The target is a bacterial ParE-like toxin domain-containing protein.

Target sequence: MICGQAGVAIYKASHTFWACYRKLPRNIQQLADKKFELLKQNPRHPSLRLKKTGSHWAARINRDYRALAIEDGDMLIWVWIGKHDEYTRRLG

Starting nanobody, numbered sequentially along the chain: EVQLVESGGGQVETGGSLRLSCQASGSITRIVLMAWFRQRPGKEREFVATILWQSKFATYGSSVKGRFTISRDNAKSTVYLQMNSLKPEDTAVYYCYALQGREESWGQGTQVTVSS

Computed backbone of the complex, before any changes:
């Protein structure tokens, strides 16, 4: 859905996303805010690296942080934000 | 790999309730979230509910919010879906889903049929 829409994103940040967000360092919260503003403007912006993997979506906040979403109808619901190593097995 | 086994499906009348279970096994130490999806007849698989593994917070799809509750029991590595006020539109195969890192695991599905 989002990948096929020119410059328009239908999304929301969910209760589970905000629960994760509140635990983040303030600088990461601010960066996440900026990335979600960018998502509104251009979901295909290269710095977002918005990718669908199977049945979930991932976006890049920075080198160390990722956000995850699940589709609900034609909407993208952001459900988690956290450290890259929690999303992968890469340590270090 | 995570292995997922669903149970609890069956037939129920409109307005009734069912409770689905999904037990996770295998390498479960890095689960990010677990979820339920469903596939209604003639439709694509759709999101129902998800729960964070670490914090037990939950998010629901719009069609089930207020009627379904997802929960989990850490000791049993099990996720539940309590389905209340069931409607014929809830008739579907319900699939358990787990996200461990970027790896996705799916159960085989359990049929729920809601008669009018």
């Amino acid at each position: 859905m989002i990948c096929g829409q020119a410059g328009v994103a239908i999304y929301k940040a969910s209760h589970t996303f905000w629960a994760c967000y509140r635990k983040l360092p303030r600088n990461i919260q601010q960066l996440a805010d900026k990335k979600f503003e960018l998502l509104k403007q251009n979901p295909r912006h290269p710095s977002l690296r918005l990718k669908k993997t199977g049945s979930h979506w991932a976006a890049r906040i920075n080198r160390d942080y990722r956000a995850l979403a699940i589709e609900d109808g034609d909407m993208l619901i952001w459900v988690w934000i956290g450290k890259h190593d929690e999303y992968t097995r890469r340590l270090g | 790999e995570v292995q997922l086994v669903e149970s609890g499906g069956g037939q129920v009348e409109t307005g009734g309730s069912l409770r689905l279970s999904c037990q996770a096994s295998g390498s479960i130490t890095r689960i990010v979230l677990m979820a339920w999806f469903r596939q209604r007849p003639g439709k694509e698989r759709e999101f129902v509910a998800t729960i964070l593994w670490q914090s037990k917070f939950a998010t629901y799809g719009s069609s089930v919010k207020g009627r379904f509750t997802i929960s989990r029991d850490n000791a049993k590595s099990t996720v539940y879906l309590q389905m209340n006020s069931l409607k014929p539109e809830d008739t579907a195969v319900y699939y358990c889903y787990a996200l461990q890192g970027r790896e996705e695991s799916w159960g085989q599905g359990t049929q729920v049929t809601v008669s009018s």

All structures and binding changes here are computed predictions, unconfirmed by measurement.

## Candidate 1

Does the nanobody with Leu52→Asp and Glu104→Gln bind less well than its parent, the starting design?

Prediction: No, about as well. In CDR2, Asp52 keeps leucine's contact with target Thr16 but loses Trp80. In CDR3, Gln104 still touches target His56, but trades hydrogen bonds to His56 and the Ser55 backbone for one to the Thr53 backbone. The pose shifts and binder Phe57 gains a backbone hydrogen bond to target Thr16, perhaps offsetting the losses. The parent stays.

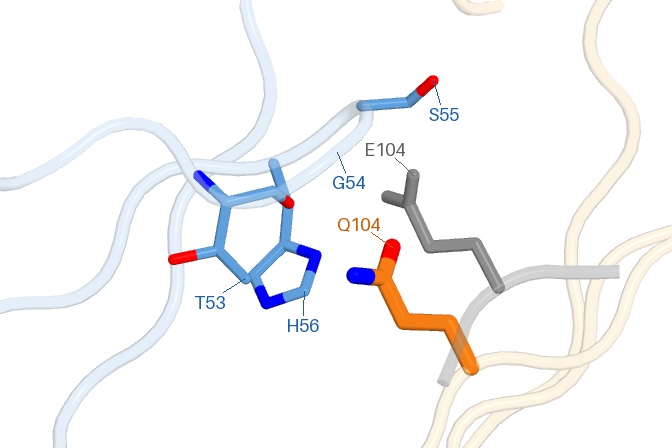
Glu104→Gln, old side chain gray and new orange, beside target Thr53, Gly54, Ser55 and His56 in blue. Dashes in these pictures mark polar contacts in a single prediction; the text counts only contacts that most of the models share.

## Candidate 2

With Thr50→Trp, would the binder hold the target more firmly?

Prediction: No, less firmly. Thr50, in CDR2, rests against target Val79. The tryptophan variant cannot be placed reliably, so crowding by its large ring is only a guess. The parent stays.

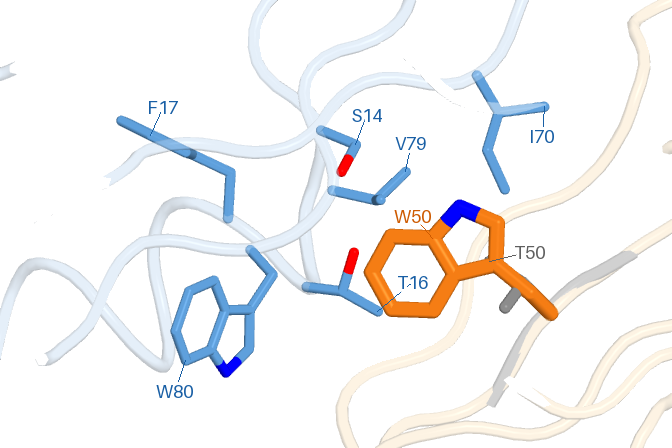
Thr50→Trp, laid onto the parent's pose near target Thr16, Val79 and Trp80.

## Candidate 3

Is complex formation favored or disfavored by Leu52→Arg?

Prediction: Neither. Arginine gives up leucine's contacts with target Thr16 and Trp80 and finds no lasting partner, suggesting that they contribute little in this parent, which is retained.

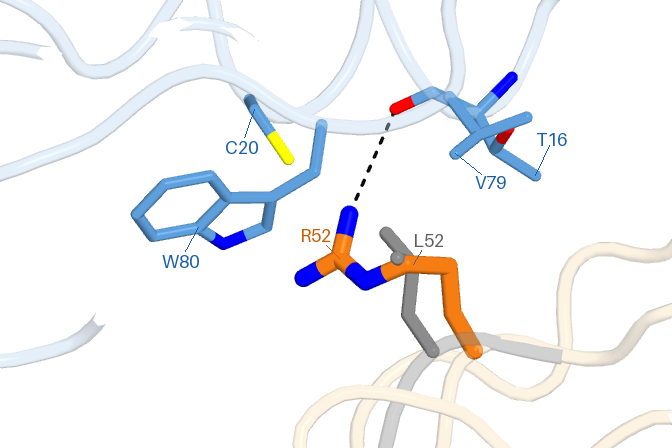
Leu52→Arg near target Thr16, Cys20 and Trp80.

## Candidate 4

Does the Gln100→Leu variant bind less well than the parent?

Prediction: No, far better. Neither side chain at this CDR3 position touches the target consistently, so direct contacts do not explain the gain. The pose shifts, and leucine may act through the shape of the loop. This candidate becomes the parent.

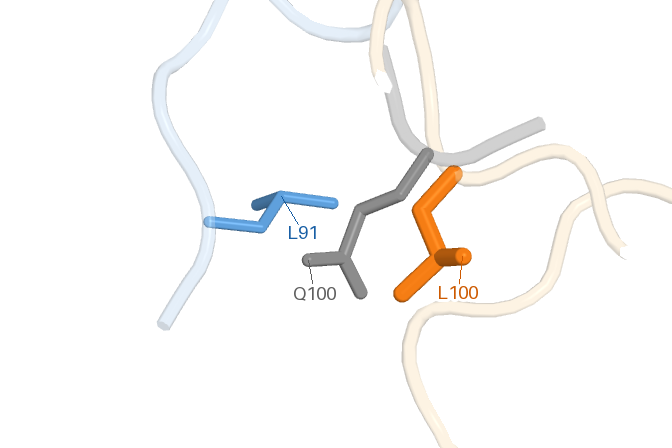
Gln100→Leu, shown with target Leu91.

## Candidate 5

Would Leu52→Phe give a firmer hold?

Prediction: No, a much weaker one. In the current parent, Leu52 lies against target Thr16 and Cys20. Phenylalanine meets target Val79 instead, with the binder in a different pose, so the rigid ring may fit poorly beside that helix. The parent stays.

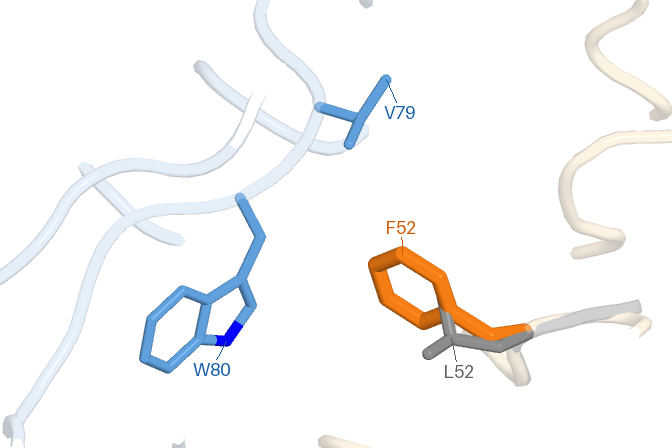
Leu52→Phe near target Val79 and Trp80, with the parent laid onto the new pose.

## Candidate 6

Do Arg102→Gly and Glu103→Arg together favor or disfavor the complex?

Prediction: They favor it. In CDR3, Gly102 loses arginine's packing against target Tyr87 but preserves the hydrogen bond between their backbones. Glu103 only grazes target Leu91, whereas Arg103 lies against target Arg90 despite their shared charge.

Elsewhere, binder Arg30 meets target Arg89, binder Leu99 meets target Tyr87, and binder Tyr97 hydrogen-bonds to target His56. This broader fit may explain the gain, though neither substitution can be credited alone. Both enter the new parent.

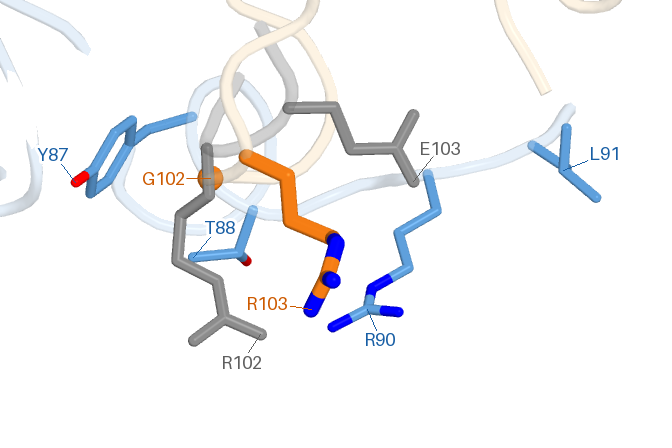
Arg102→Gly and Glu103→Arg beside target Tyr87, Arg90 and Leu91.

## Candidate 7

Does the Glu104→Tyr variant bind less well than the parent?

Prediction: Yes, far less well. Glutamate nestles against target Gly54, Ser55 and His56, hydrogen-bonding to the backbones of the last two and to the histidine side chain. Tyrosine touches only Gly54, while binder Leu99 and Arg30 also lose packing. Given glutamine's earlier result, the site probably needs a slender hydrogen-bonding group more than a charge. The parent stays.

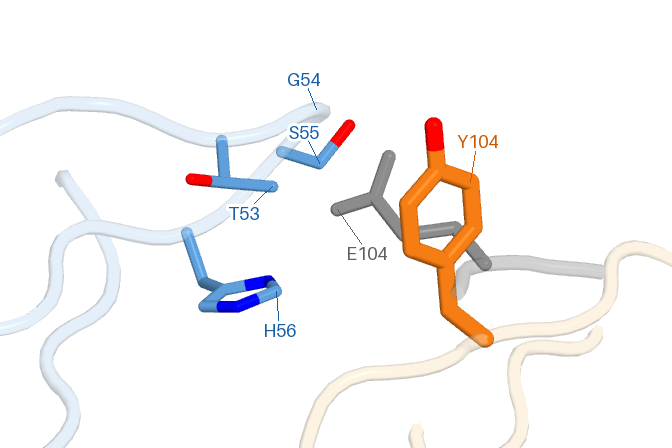
Glu104→Tyr beside target Gly54, Ser55 and His56.

## Candidate 8

With Gly102→Met, would the binder grip more tightly?

Prediction: No, much less tightly. Methionine reaches target His84, but the backbone hydrogen bond to target Tyr87 disappears, as does binder Leu99's contact with that tyrosine. Arginine supports the bond in earlier designs, so size alone is an unlikely cause. The parent stays.

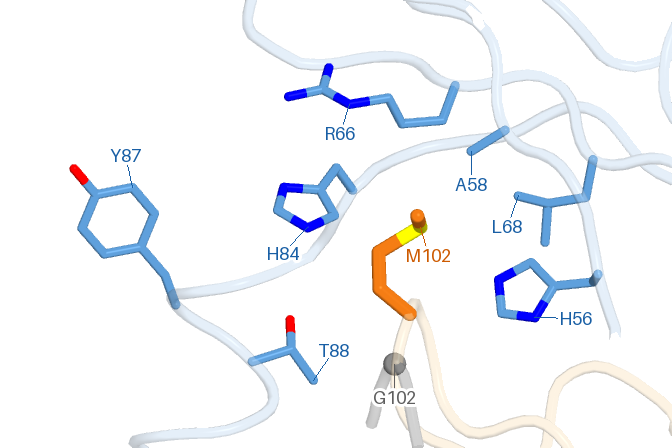
Gly102→Met near target His56, His84 and Tyr87.

## Candidate 9

Is binding favored or disfavored by Gly102→Asp?

Prediction: Disfavored. Aspartate also forfeits the backbone bond to target Tyr87 and merely brushes target Thr53 and His56. Binder Tyr97 loses its bond to His56, and binder Arg30 leaves target Arg89. As with methionine, the backbone pairing appears to matter. The parent stays.

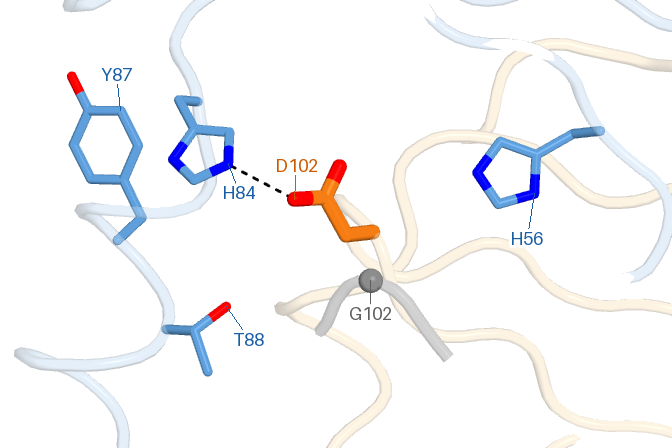
Gly102→Asp near target His56, His84 and Tyr87.

## Candidate 10

Does Thr59→Tyr weaken binding?

Prediction: Yes. In CDR2, Thr59 hydrogen-bonds to target Ser14 and Thr16 and touches Ser14 and Val79. Tyrosine loses both bonds, lying against Ser14 and Ile77 and bonding to target Asp72, which binder Ser62 releases. Binder Ala58 gains a backbone bond to target His15, but the new contacts apparently cannot replace those of threonine's short hydroxyl arm. The parent stays.

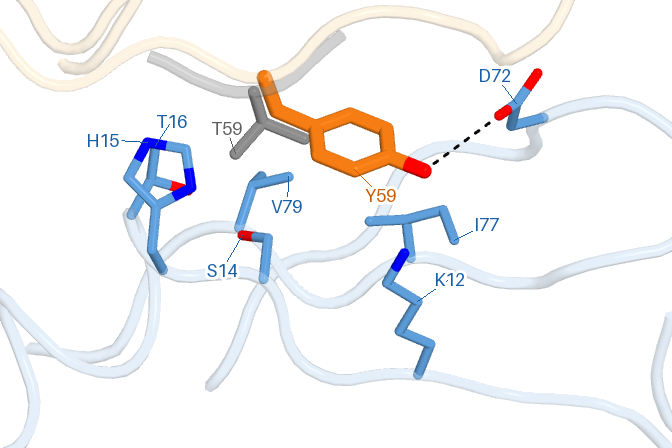
Thr59→Tyr among target Ser14, Thr16, Asp72 and Ile77.

## Candidate 11

Would Thr50→Gln with Tyr97→Asn hold the target more firmly?

Prediction: No, far less firmly. The pose changes, and Gln50 exchanges threonine's packing on target Val79 for hydrogen bonds to that residue's backbone and to target Thr16. In CDR3, Asn97 lacks tyrosine's bond to target His56 and only skims Thr16. Either substitution could be responsible, and neither is kept.

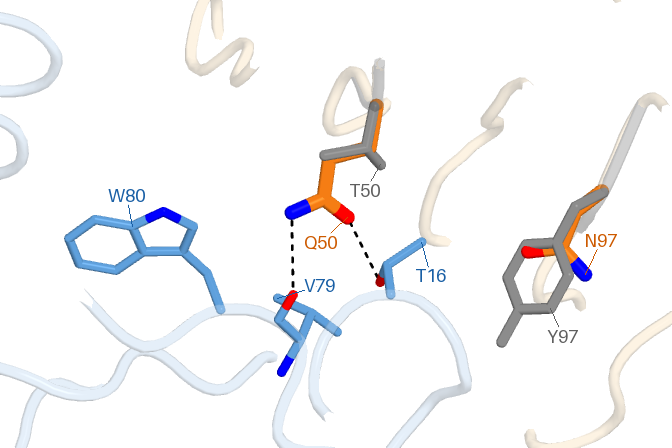
Thr50→Gln and Tyr97→Asn near target Thr16, Val79 and Trp80, with the parent laid onto the new pose.

## Candidate 12

Is the complex favored or disfavored by Thr29→Lys with Thr50→Arg?

Prediction: Strongly disfavored. Position 29, in CDR1, has no persistent contact before or after. In an altered pose, Arg50 leaves target Val79 for Ile70 and a hydrogen bond to the Glu71 backbone. All three larger residues tried at position 50 appear in poorer candidates, hinting at limited room, although lysine's effect is not isolated. The parent stays.

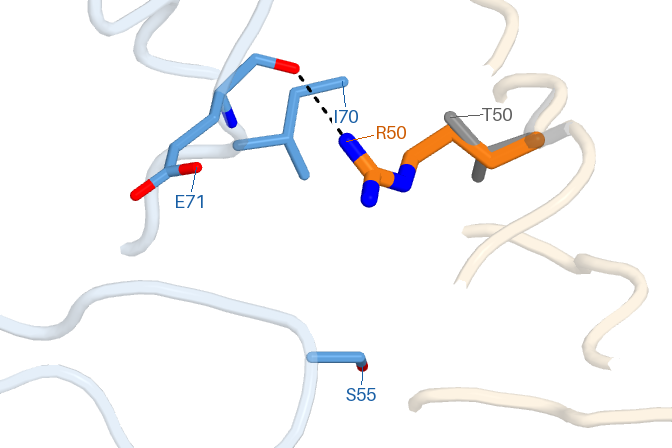
Thr50→Arg near target Ser55, Ile70 and Glu71, with the parent laid onto the new pose.

## Candidate 13

Does the Ser27→Gly variant bind less well than the parent?

Prediction: No, about as well. Removing this CDR1 side chain removes its contact with target Leu91, which seems to be dispensable. The parent stays.

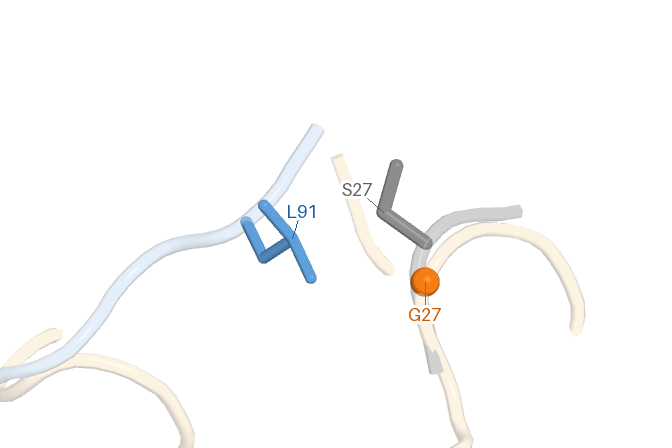
Ser27→Gly near target Leu91.

## Candidate 14

Would Thr59→Ile tighten the binder's hold?

Prediction: No, it loosens it greatly. Isoleucine, branched like threonine but without a hydroxyl, touches target Ser14, His15, Thr16 and Ile77 yet cannot make threonine's two hydrogen bonds. Binder Ser62 also loses its bond to target Asp72, and binder Leu99 leaves target Tyr87. Nonpolar packing seems a poor exchange here. The parent stays.

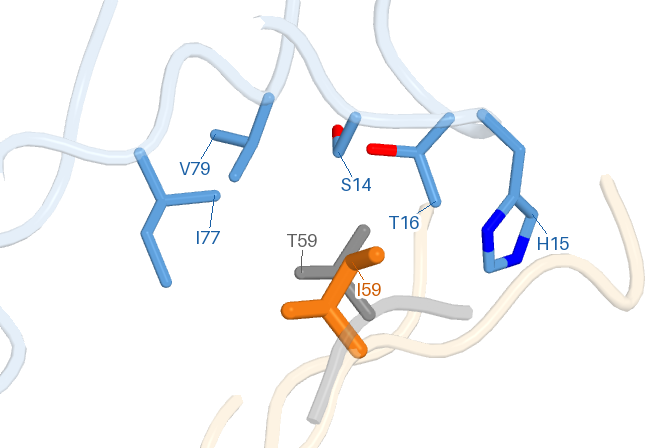
Thr59→Ile beside target Ser14, His15, Thr16 and Ile77.

## Candidate 15

Does Ser27→Ala favor or disfavor complex formation?

Prediction: Neither. Alanine lacks serine's hydroxyl and, like glycine, loses touch with target Leu91 at no evident cost. The parent stays.

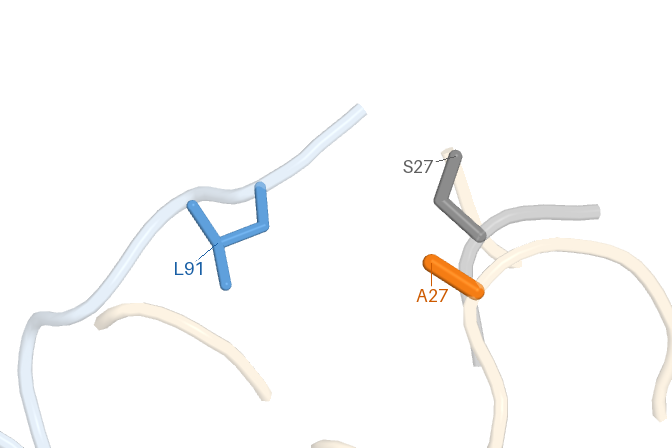
Ser27→Ala near target Leu91.

## Candidate 16

Does the Ser27→Arg variant bind less well than the parent?

Prediction: No, much the same. The long, charged side chain makes only glancing contact with target Leu91, suggesting an open position at the interface's edge. The parent stays.

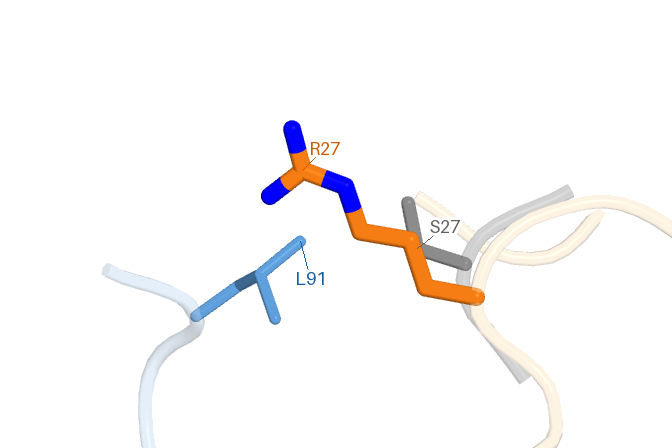
Ser27→Arg near target Leu91.

## What this target wants

The best design is candidate 6, carrying Gln100→Leu, Arg102→Gly and Glu103→Arg. Its interface is modelled with confidence, and it is predicted to bind far better than the starting nanobody.

Final sequence: EVQLVESGGGQVETGGSLRLSCQASGSITRIVLMAWFRQRPGKEREFVATILWQSKFATYGSSVKGRFTISRDNAKSTVYLQMNSLKPEDTAVYYCYALLGGRESWGQGTQVTVSS

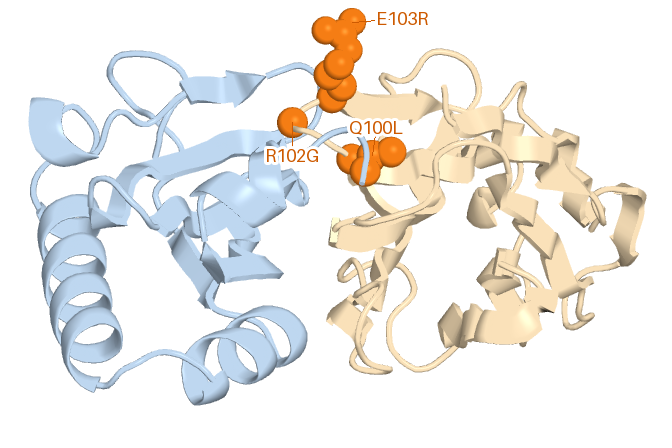
The final complex, target pale blue and binder pale orange, with substituted side chains as orange spheres.

The predictions favor three polar anchors on the binder: Thr59's hydroxyl at target Ser14 and Thr16, a slender hydrogen-bonding side chain like Glu104 at target Ser55 and His56, and a backbone at position 102 that pairs with target Tyr87. They also favor leucine at position 100, for unclear reasons, and Gly102 together with Arg103.

Around these anchors, compact Thr50 covers target Val79, while binder Tyr97 and Leu99 meet target His56. Framework Phe37 and Phe47 cover target Ile70, though neither is varied here. Binder position 27 accepts small or long side chains without predicted gain.

The predictions argue against larger residues at binder position 50, phenylalanine at 52, tyrosine or isoleucine at 59, methionine or aspartate at 102, and tyrosine at 104. New contacts seldom appear to repay the loss of an anchoring hydrogen bond.